Fitting a nanobody to the helices of a Duganella FlxA-like protein

A helical surface rich in glutamine poses an awkward chemical problem. Its leucines, isoleucines and methionines offer nonpolar patches to cover, but they lie among flexible amides and charged groups that pay a price for losing water unless they find a new partner. The target here, an FlxA-like family protein from Duganella, has such a surface, and the binder is a nanobody. All structures and binding outcomes below are computational predictions, and none has been measured.

The target, possibly one domain of the protein: MLSGISGGMRGGTDNVGSQNLISRIQTQIKGLRKQLTALQKQLQEVTDPEERKMLMKQIQDLQQIIQMMEQQIAQIQANDLRKAAMRERAQQAQK

The starting nanobody: EVQLVESGGGLVQPGGSLRLSCAASGRTFLIFGMAWFRQAPGQEREFVAGIWIPIDQTLYADSVRGRFTNSRDNSKNTLYLQMNSLRAEDTAVYYCAAALRFNPSGTLEPEDMNYWGQGTLVTVSS

Structure prediction before any mutation:
């Protein structure tokens, strides 16, 4: 159920709607990067091998979530560009 | 190390409400998931409701959707389960559990939980 962990893709092609969705995802990424930094600092202080191993896995988990969210933003932007190009071609065909 | 203590169980009539609490202590900044599970006599533990904390995503079993509400107090490391419209089949020991790893499948399974509370009994009976 988390394969599409973005806040949900809206079905519309509205640039204002896409900008609002991107902004929400960027805010989530900022929070996750703060958590990532906190875990990296913990890793510098922890000496127990099993705790260090768990922290490394948690850091990897957060990096993967951030990467998935960045890919979601890129897809929204790519969809917007594709739709703008389609509108441009349609207008040129009518002229 | 993380410790989880449940409270709020008890005896309630069908149609009634209860609010369960799970207080987390210890290294709580390491918790990525928290969930409620329940176990009726002779049954396996089943997922009830939970949250993936880094993405603020709440999940519910179909059997409780619309009746139970999961929430967290940001300042107290406490997970709540508000249970409304209770039915006899909700009778079970309710367990709080915590996961340190994010599950890519997005589910909160008993096998993914690193820490468990002792449980609190909920009995729904006339």
């Amino acid at each position: 159920m988390l394969s599409g962990i973005s806040g949900g893709m809206r079905g519309g092609t509205d640039n204002v709607g896409s900008q609002n969705l991107i902004s929400r995802i960027q805010t989530q990424i900022k929070g996750l990067r703060k958590q990532l930094t906190a875990l990296q600092k913990q890793l510098q202080e922890v000496t127990d091998p099993e705790e260090r191993k768990m922290l490394m896995k948690q850091i990897q988990d957060l990096q993967q979530i951030i990467q998935m969210m960045e890919q979601q933003i890129a897809q929204i932007q790519a969809n917007d560009l594709r739709k703008a190009a389609m509108r441009e071609r349609a207008q040129q065909a009518q002229k | 190390e993380v410790q989880l203590v449940e409270s709020g169980g008890g005896l309630v009539q069908p149609g009634g409400s209860l609010r369960l609490s799970c207080a987390a202590s210890g290294r709580t900044f390491l918790i990525f998931g928290m969930a409620w599970f329940r176990q009726a006599p002779g049954q396996e533990r089943e997922f009830v409701a939970g949250i993936w904390i880094p993405i603020d995503q709440t999940l519910y079993a179909d059997s409780v959707r619309g009746r139970f509400t999961n929430s967290r107090d940001n300042s107290k490391n406490t997970l709540y389960l508000q249970m409304n419209s209770l039915r006899a089949e909700d009778t079970a020991v309710y367990y709080c559990a915590a996961a340190l790893r994010f599950n890519p499948s997005g589910t909160l399974e008993p096998e993914d939980m690193n820490y468990w509370g002792q449980g609190t009994l909920v009995t729904v009976s006339s």

Residues are numbered sequentially along each chain, without an antibody numbering scheme. Mutations are always in the binder, and each mutant is built on and compared with the template, the best design so far.

The first mutant is R27N/P54E/N114R. In the starting design, R27 of CDR1 forms a salt bridge with target E51, P54 of CDR2 rests against target L62, and N114 of CDR3 grazes target M54. The modelled interface deteriorates sharply, and no reliable binding pose emerges. Losing an ion pair and putting a carboxylate beside leucine are both plausible costs, though their effects cannot be separated.

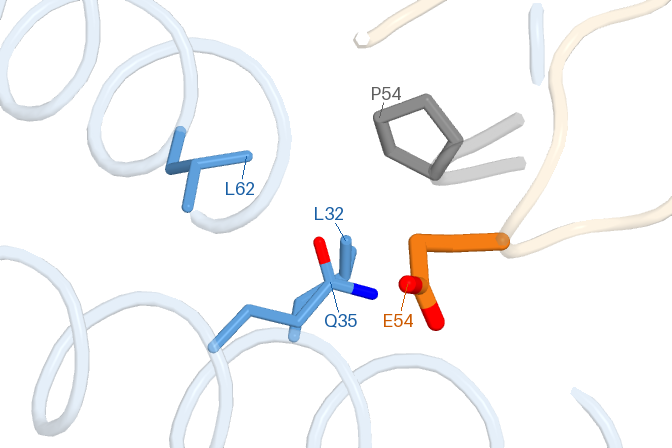
P54E overlaid on the template's pose near target L32, Q35 and L62, with the old side chain gray, the new one orange and target residues blue. Here and below, any dashes link polar atoms that lie close in one sampled model; the text goes by what most predictions agree on, which may be fewer bonds.

R101K changes a CDR3 arginine that lies against target M54, K57 and D61, pairing with the aspartate while sitting close to the like-charged lysine. This mutant is expected to be a much weaker binder, and it cannot be placed with confidence. Since the charge is unchanged, the site probably depends on arginine's reach or on its flat guanidinium group, which can engage a carboxylate in ways lysine cannot.

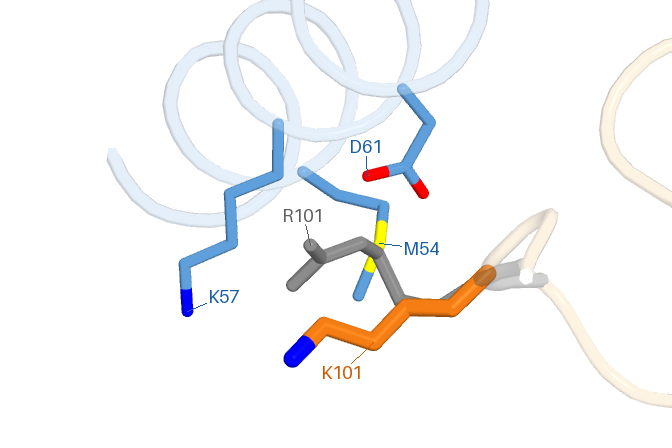
R101K overlaid on the template's pose beside target M54, K57 and D61.

F29Y/L30R/F102Y alters CDR1 and CDR3 together. F29 contacts target L39 and Q42, L30 makes a backbone hydrogen bond to target Q58, and F102 lies against target D61 and I65 with a backbone bond to D61. The modelled interface improves, and this mutant becomes the template. Y29 keeps the old contacts and adds target A38, a hydrogen bond to Q42 and a backbone bond to Q35. R30 leans on target L55 and adds a side-chain bond to Q58, while Y102 behaves as the phenylalanine did. Giving the glutamines polar partners may explain the gain, but no mutation can claim it alone.

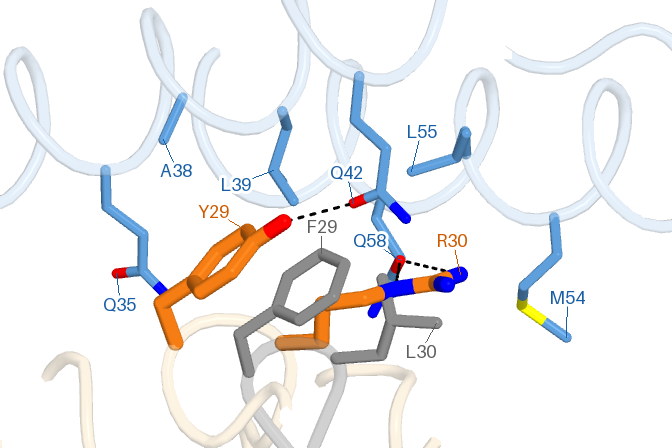
L30R and F29Y among target Q35, A38, L39, Q42, L55 and Q58.

Y29T/P54F replaces the tyrosine spanning target Q35, A38, L39 and Q42, along with the proline, which now touches target I65. The mutant is inferior by the score. T29 retains only the backbone bond to Q35, whereas F54 reaches target L32, Q35 and L62, and binder F32 picks up target L39. The added packing apparently fails to repay the loss of the tyrosine ring or of proline's rigidity.

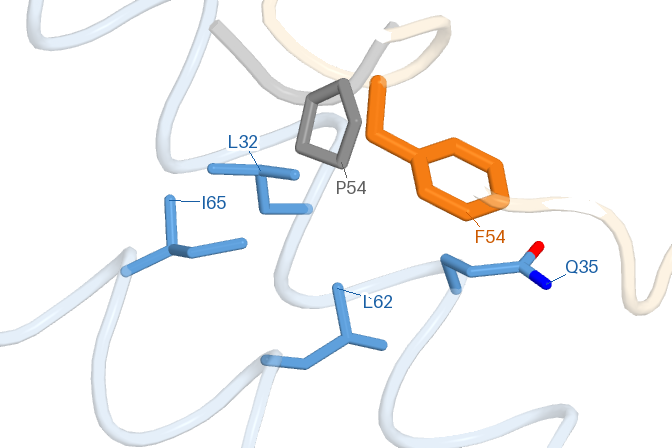
P54F with target L32, Q35, L62 and I65.

Y29E/R30S/P54L changes those same positions and also R30, which contacts target L55 and bonds to Q58. It is predicted to destabilize the complex severely, leaving no dependable pose. Glutamate is a poor chemical match for the patch around target L39, and serine is probably too short to stand in for arginine.

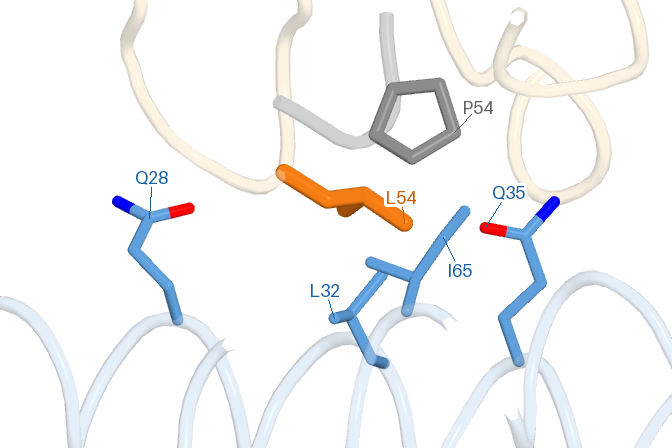
P54L near target Q28, L32, Q35 and I65.

F32M exchanges a CDR1 ring lying against target Q58, D61 and L62 for a flexible chain. The result is expected to be a stronger binder and is carried forward. M32 contacts target Q35 and L62, and the whole pose shifts. Y29 gives up target L39 and its bond to Q42, taking up L55 and a hydrogen bond to E51 instead. R27 now packs against target E51, and R30 leaves L55. A slimmer side chain seems to let the nanobody settle differently, showing how one mutation can rearrange contacts well beyond its own.

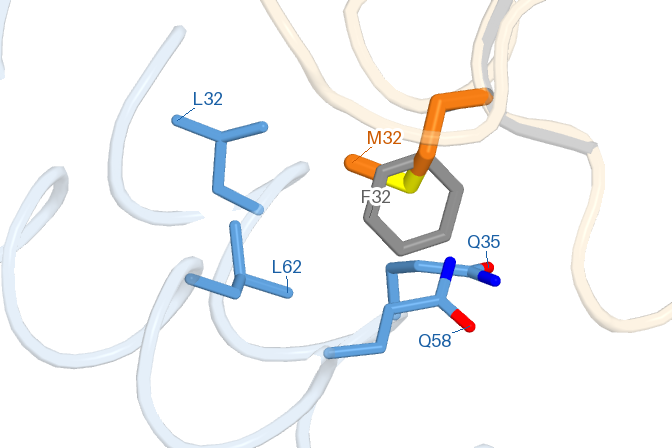
F32M with target L32, Q35, Q58 and L62, the old binder overlaid on the new pose.

Y29L/I55F/Y102F follows. In the shifted template, Y29 touches target Q42 and L55 and bonds to Q35 and E51, I55 of CDR2 covers target Q28 and L32, and Y102 sits on target L32, I65 and M69. By the score this mutant is far inferior, and its pose is unresolved. Leucine cannot supply the side-chain bond to E51, and a ring at binder position 55 may crowd the helix.

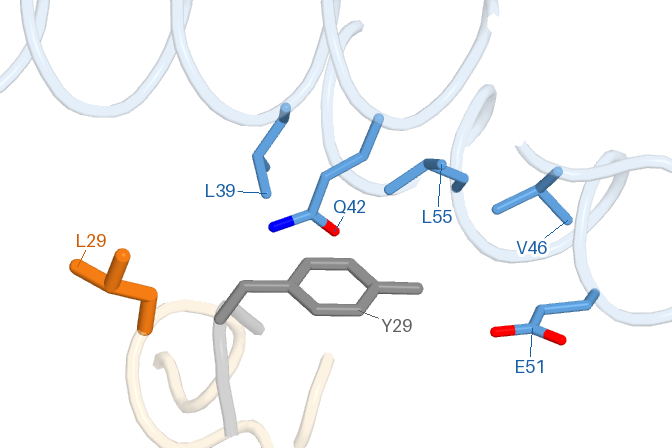
Y29L near target L39, Q42, V46, E51 and L55.

M32L/I55V makes conservative changes to the methionine against target Q35 and L62 and the isoleucine against target Q28 and L32. The mutant is predicted to stabilize the complex and takes over as the template. Binder L32 keeps only target Q35, and V55 keeps the isoleucine's partners. The contacts do not explain the gain, although leucine's lower flexibility or valine's smaller size could make for an easier fit.

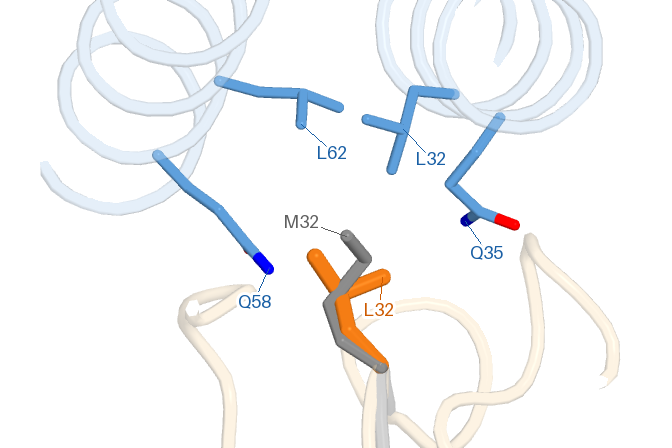
M32L beside target L32, Q35, Q58 and L62.

Y29E/R30S/V55F acts on the tyrosine bonded to target E51, the arginine bonded to target Q58 and the valine on target Q28 and L32. A much weaker binder is expected, with no credible pose. In the template's arrangement, E29 would face another negative charge at E51, so repulsion may compound the loss of hydrogen bonds.

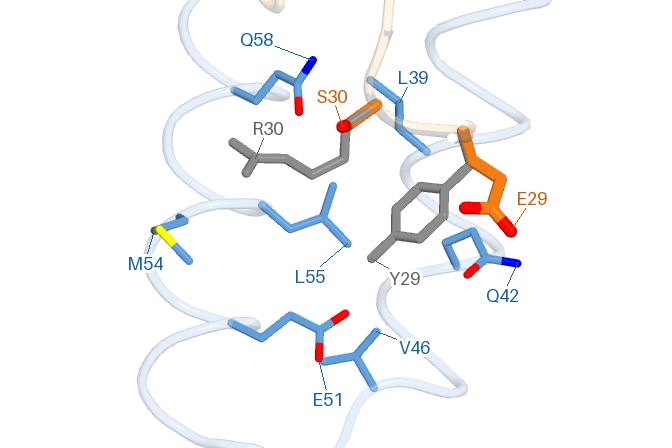
Y29E and R30S overlaid on the template's pose near target Q42, E51, L55 and Q58.

Y29P/R30I/Y102F removes polar groups from Y29 and R30, the partners of target E51 and Q58, and from Y102 on target L32, I65 and M69. The modelled interface deteriorates greatly, and the nanobody adopts a different pose. P29 only brushes target M54 and Q58, while I30 contacts target L39 and keeps the backbone bond to Q58. F102 meets target L2, D61 and I65, with a backbone bond to D61. These contacts seem a poor substitute for the polar network of CDR1.

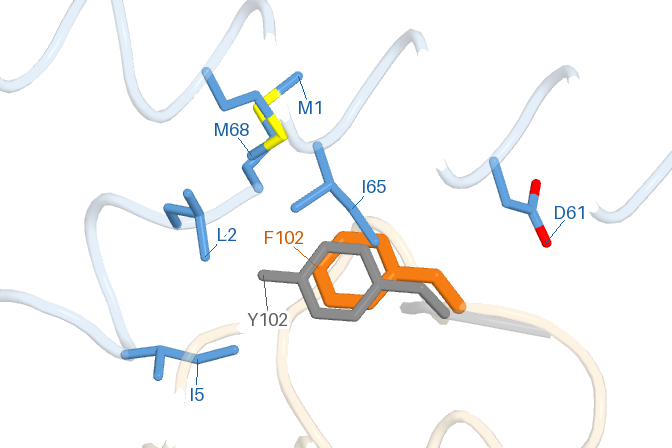
Y102F with target M1, L2, I5, D61, I65 and M68, the old binder overlaid on the new pose.

L100F enlarges a CDR3 residue whose contact is a backbone hydrogen bond to target Q58. The modelled interface is essentially unchanged, and the template stays. F100 makes the same bond and gains nothing else, which suggests that the main chain does the work here.

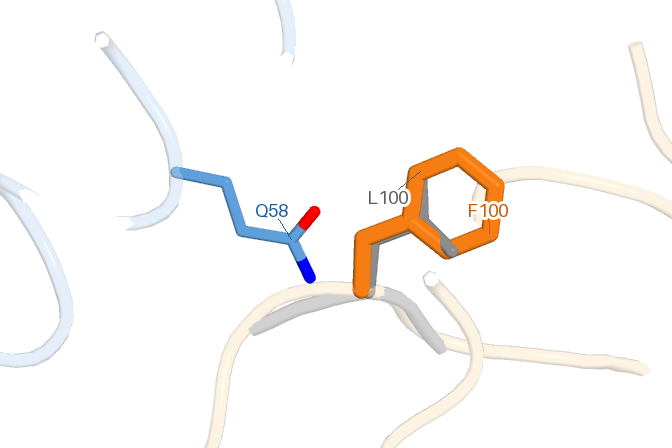
L100F beside target Q58.

Y29R/V55P/L100P involves the tyrosine between target Q42, E51 and L55, the valine on target Q28 and L32, and the leucine bonded to target Q58. This combination is predicted to destabilize the complex greatly, and no trustworthy pose is found. Arginine could in principle pair with E51, but proline lacks a backbone NH and restricts the chain, so it may distort CDR2 or CDR3.

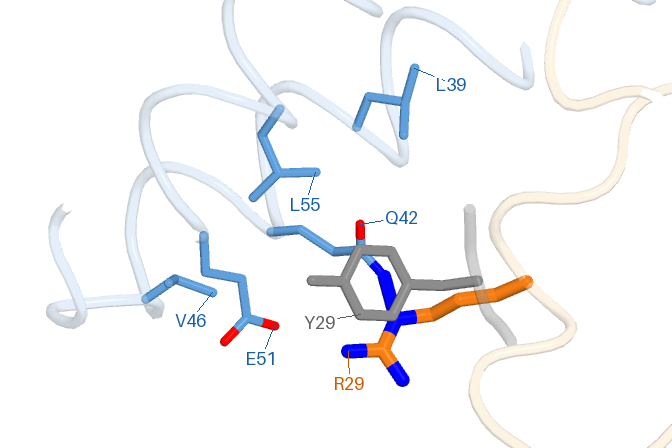
Y29R near target L39, Q42, V46, E51 and L55.

R30K changes only the arginine that holds target Q58 through both backbone and side chain. The mutant proves far inferior by the score, with no well-defined pose. Positive charge is evidently insufficient, and the likely difference is the guanidinium's length and hydrogen-bonding geometry against the glutamine.

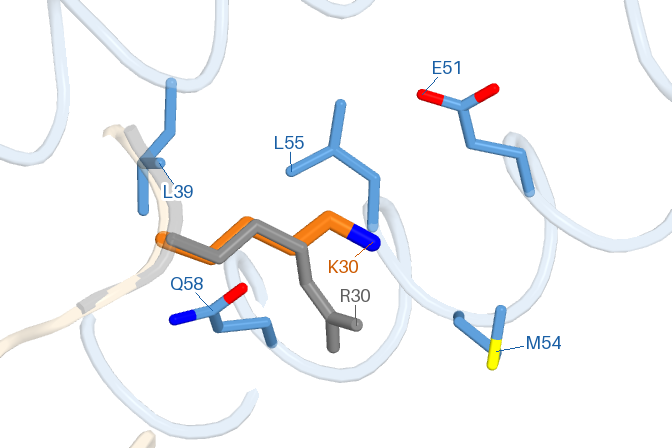
R30K overlaid on the template's pose near target E51, M54, L55 and Q58.

Y102W puts a larger ring in place of the tyrosine on target L32, I65 and M69. The modelled interface deteriorates markedly. W102 keeps target I65 but trades L32 and M69 for packing and a backbone bond at D61, much like the contacts this position made in the earliest designs. The indole probably cannot occupy the tyrosine's place between the helices.

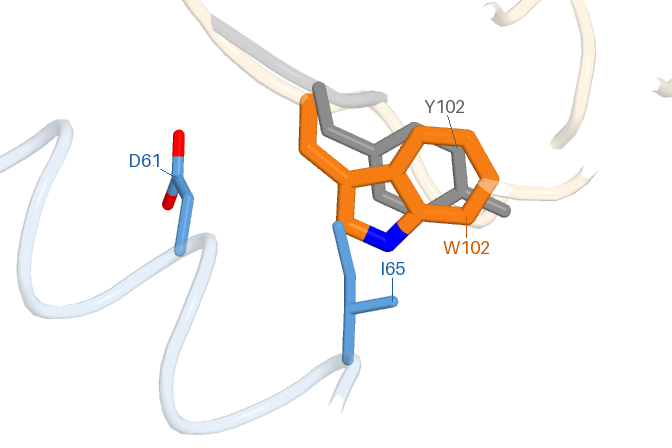
Y102W with target D61 and I65, the old binder overlaid on the new pose.

R27H/Y102W/P104A combines that substitution with changes to the arginine paired with target E51 and the CDR3 proline lying on target I65 and M68. It is expected to be a far weaker binder. H27 merely skims target Q42, A104 has no consistent contact, and W102 again sits at target D61 and I65. As the pose shifts, Y29 returns from target E51 and L55 to L39 and a bond with Q42, R30 gains L39, and binder L32 loses target Q35. Tryptophan alone is already very costly, so the price of the other mutations is unclear.

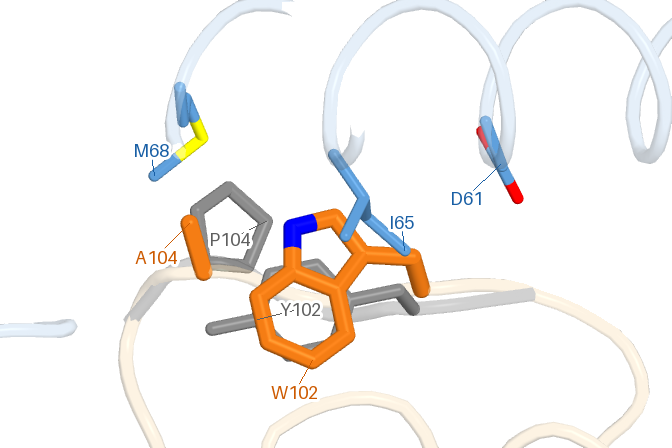
Y102W and P104A with target D61, I65 and M68, the old binder overlaid on the new pose.

L32Q/R101K/Y102V replaces the binder leucine against target Q35, the arginine paired with target D61 and the tyrosine on the nonpolar patch around target I65. Severe destabilization of the complex is predicted, and no convincing pose remains. R101K is damaging by itself in the starting design and may suffice here, while valine would cover less of the patch.

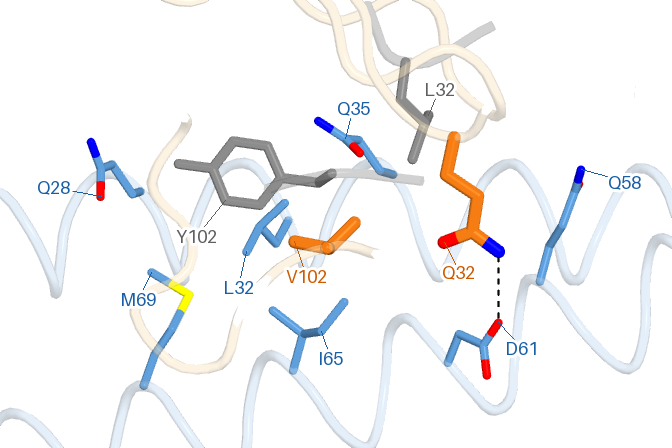
Y102V and binder L32Q near target L32, Q35, D61, I65 and M69.

R27K/V55T/Y102N alters the salt-bridge partner of target E51 and the valine and tyrosine that share target L32. By the score the mutant is greatly inferior, and its placement is uncertain. Threonine and asparagine would bring small polar groups to a largely nonpolar surface, a likely penalty. The effect of lysine at position 27 cannot be read separately.

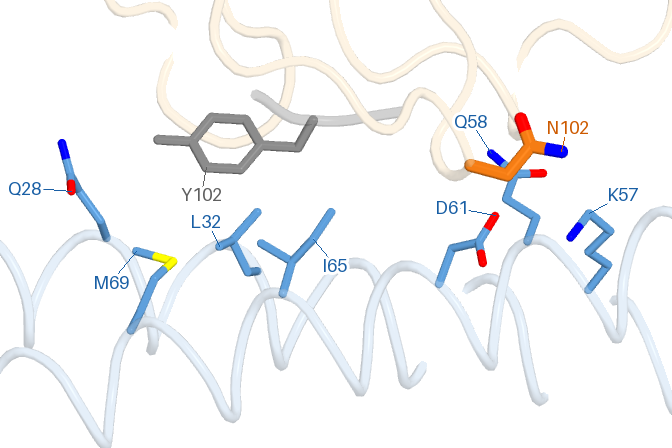
Y102N overlaid on the template's pose near target L32, D61, I65 and M69.

Y29E/P54F/L100T changes the tyrosine bonded to target E51, the proline that now rests on target L32 and Q35, and the leucine whose backbone binds target Q58. The modelled interface deteriorates drastically, with no reliable pose. Every mutant carrying Y29E fares this way, consistent with repulsion from E51, although other mutations always accompany it.

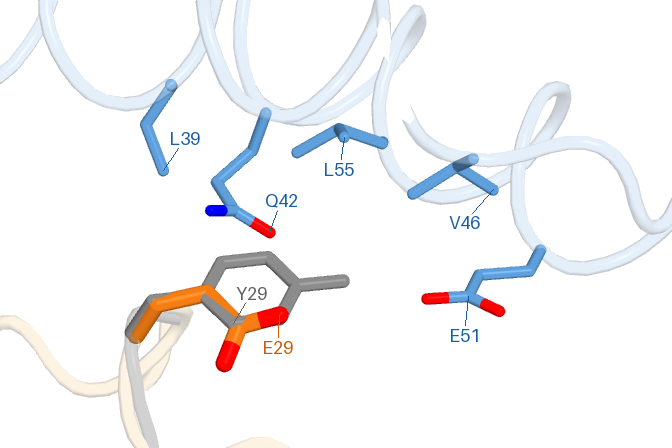
Y29E overlaid on the template's pose near target L39, Q42, V46, E51 and L55.

Y29L/P104Y takes the ring from beside target Q42, E51 and L55 and introduces one where proline meets target I65 and M68. The prediction is a much weaker binder that cannot be positioned confidently. Leucine would forfeit the bond to E51, and tyrosine may crowd the helix or alter a loop shape that proline maintains.

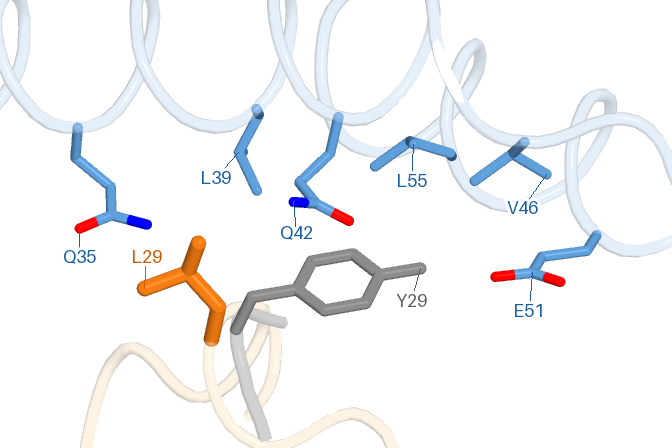
Y29L overlaid on the template's pose near target Q35, Q42, E51 and L55.

The best design overall is the template produced by M32L/I55V, which differs from the start by F29Y/L30R/F32L/I55V/F102Y. It is expected to be a much stronger binder than the starting nanobody, although its predicted interface is only moderately confident.

Its sequence: EVQLVESGGGLVQPGGSLRLSCAASGRTYRILGMAWFRQAPGQEREFVAGIWIPVDQTLYADSVRGRFTNSRDNSKNTLYLQMNSLRAEDTAVYYCAAALRYNPSGTLEPEDMNYWGQGTLVTVSS

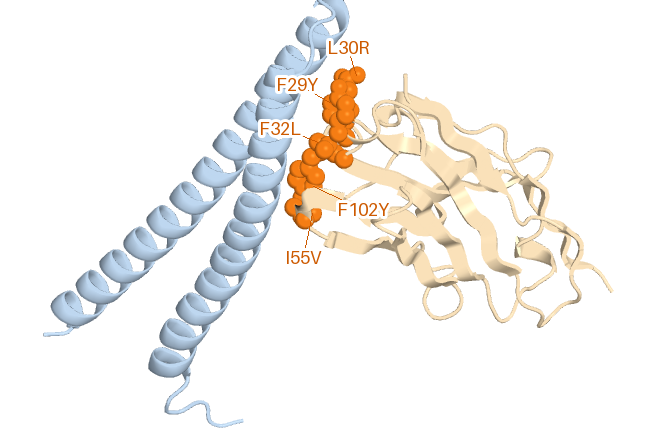
The final complex, with the target pale blue, the binder pale orange and side chains that differ from the start shown as orange spheres.

Against this target, the predictions favor specific polar partners combined with closely fitted nonpolar packing. Binder R27 and Y29 share target E51, with the tyrosine also lying on target Q42 and L55 and bonding to Q35 through its backbone. Binder R30 holds target Q58, and R101 pairs with target D61. The evidence for arginine is clearest at positions 30 and 101, where lysine alone brings a large predicted loss. Position 100 supplies a backbone bond to target Q58 and accepts leucine or phenylalanine.

For packing, the predictions favor an aliphatic side chain at binder position 32 against target Q35, compact P54 and V55 over target L32, Y102 across target L32, I65 and M69, and P104 on target I65 and M68. They argue against tryptophan at position 102. More tentatively, because these mutations come only in combinations, they discourage replacing Y29, especially with an acid, adding bulk at binder positions 54 and 55, and placing small polar residues on the nonpolar patch.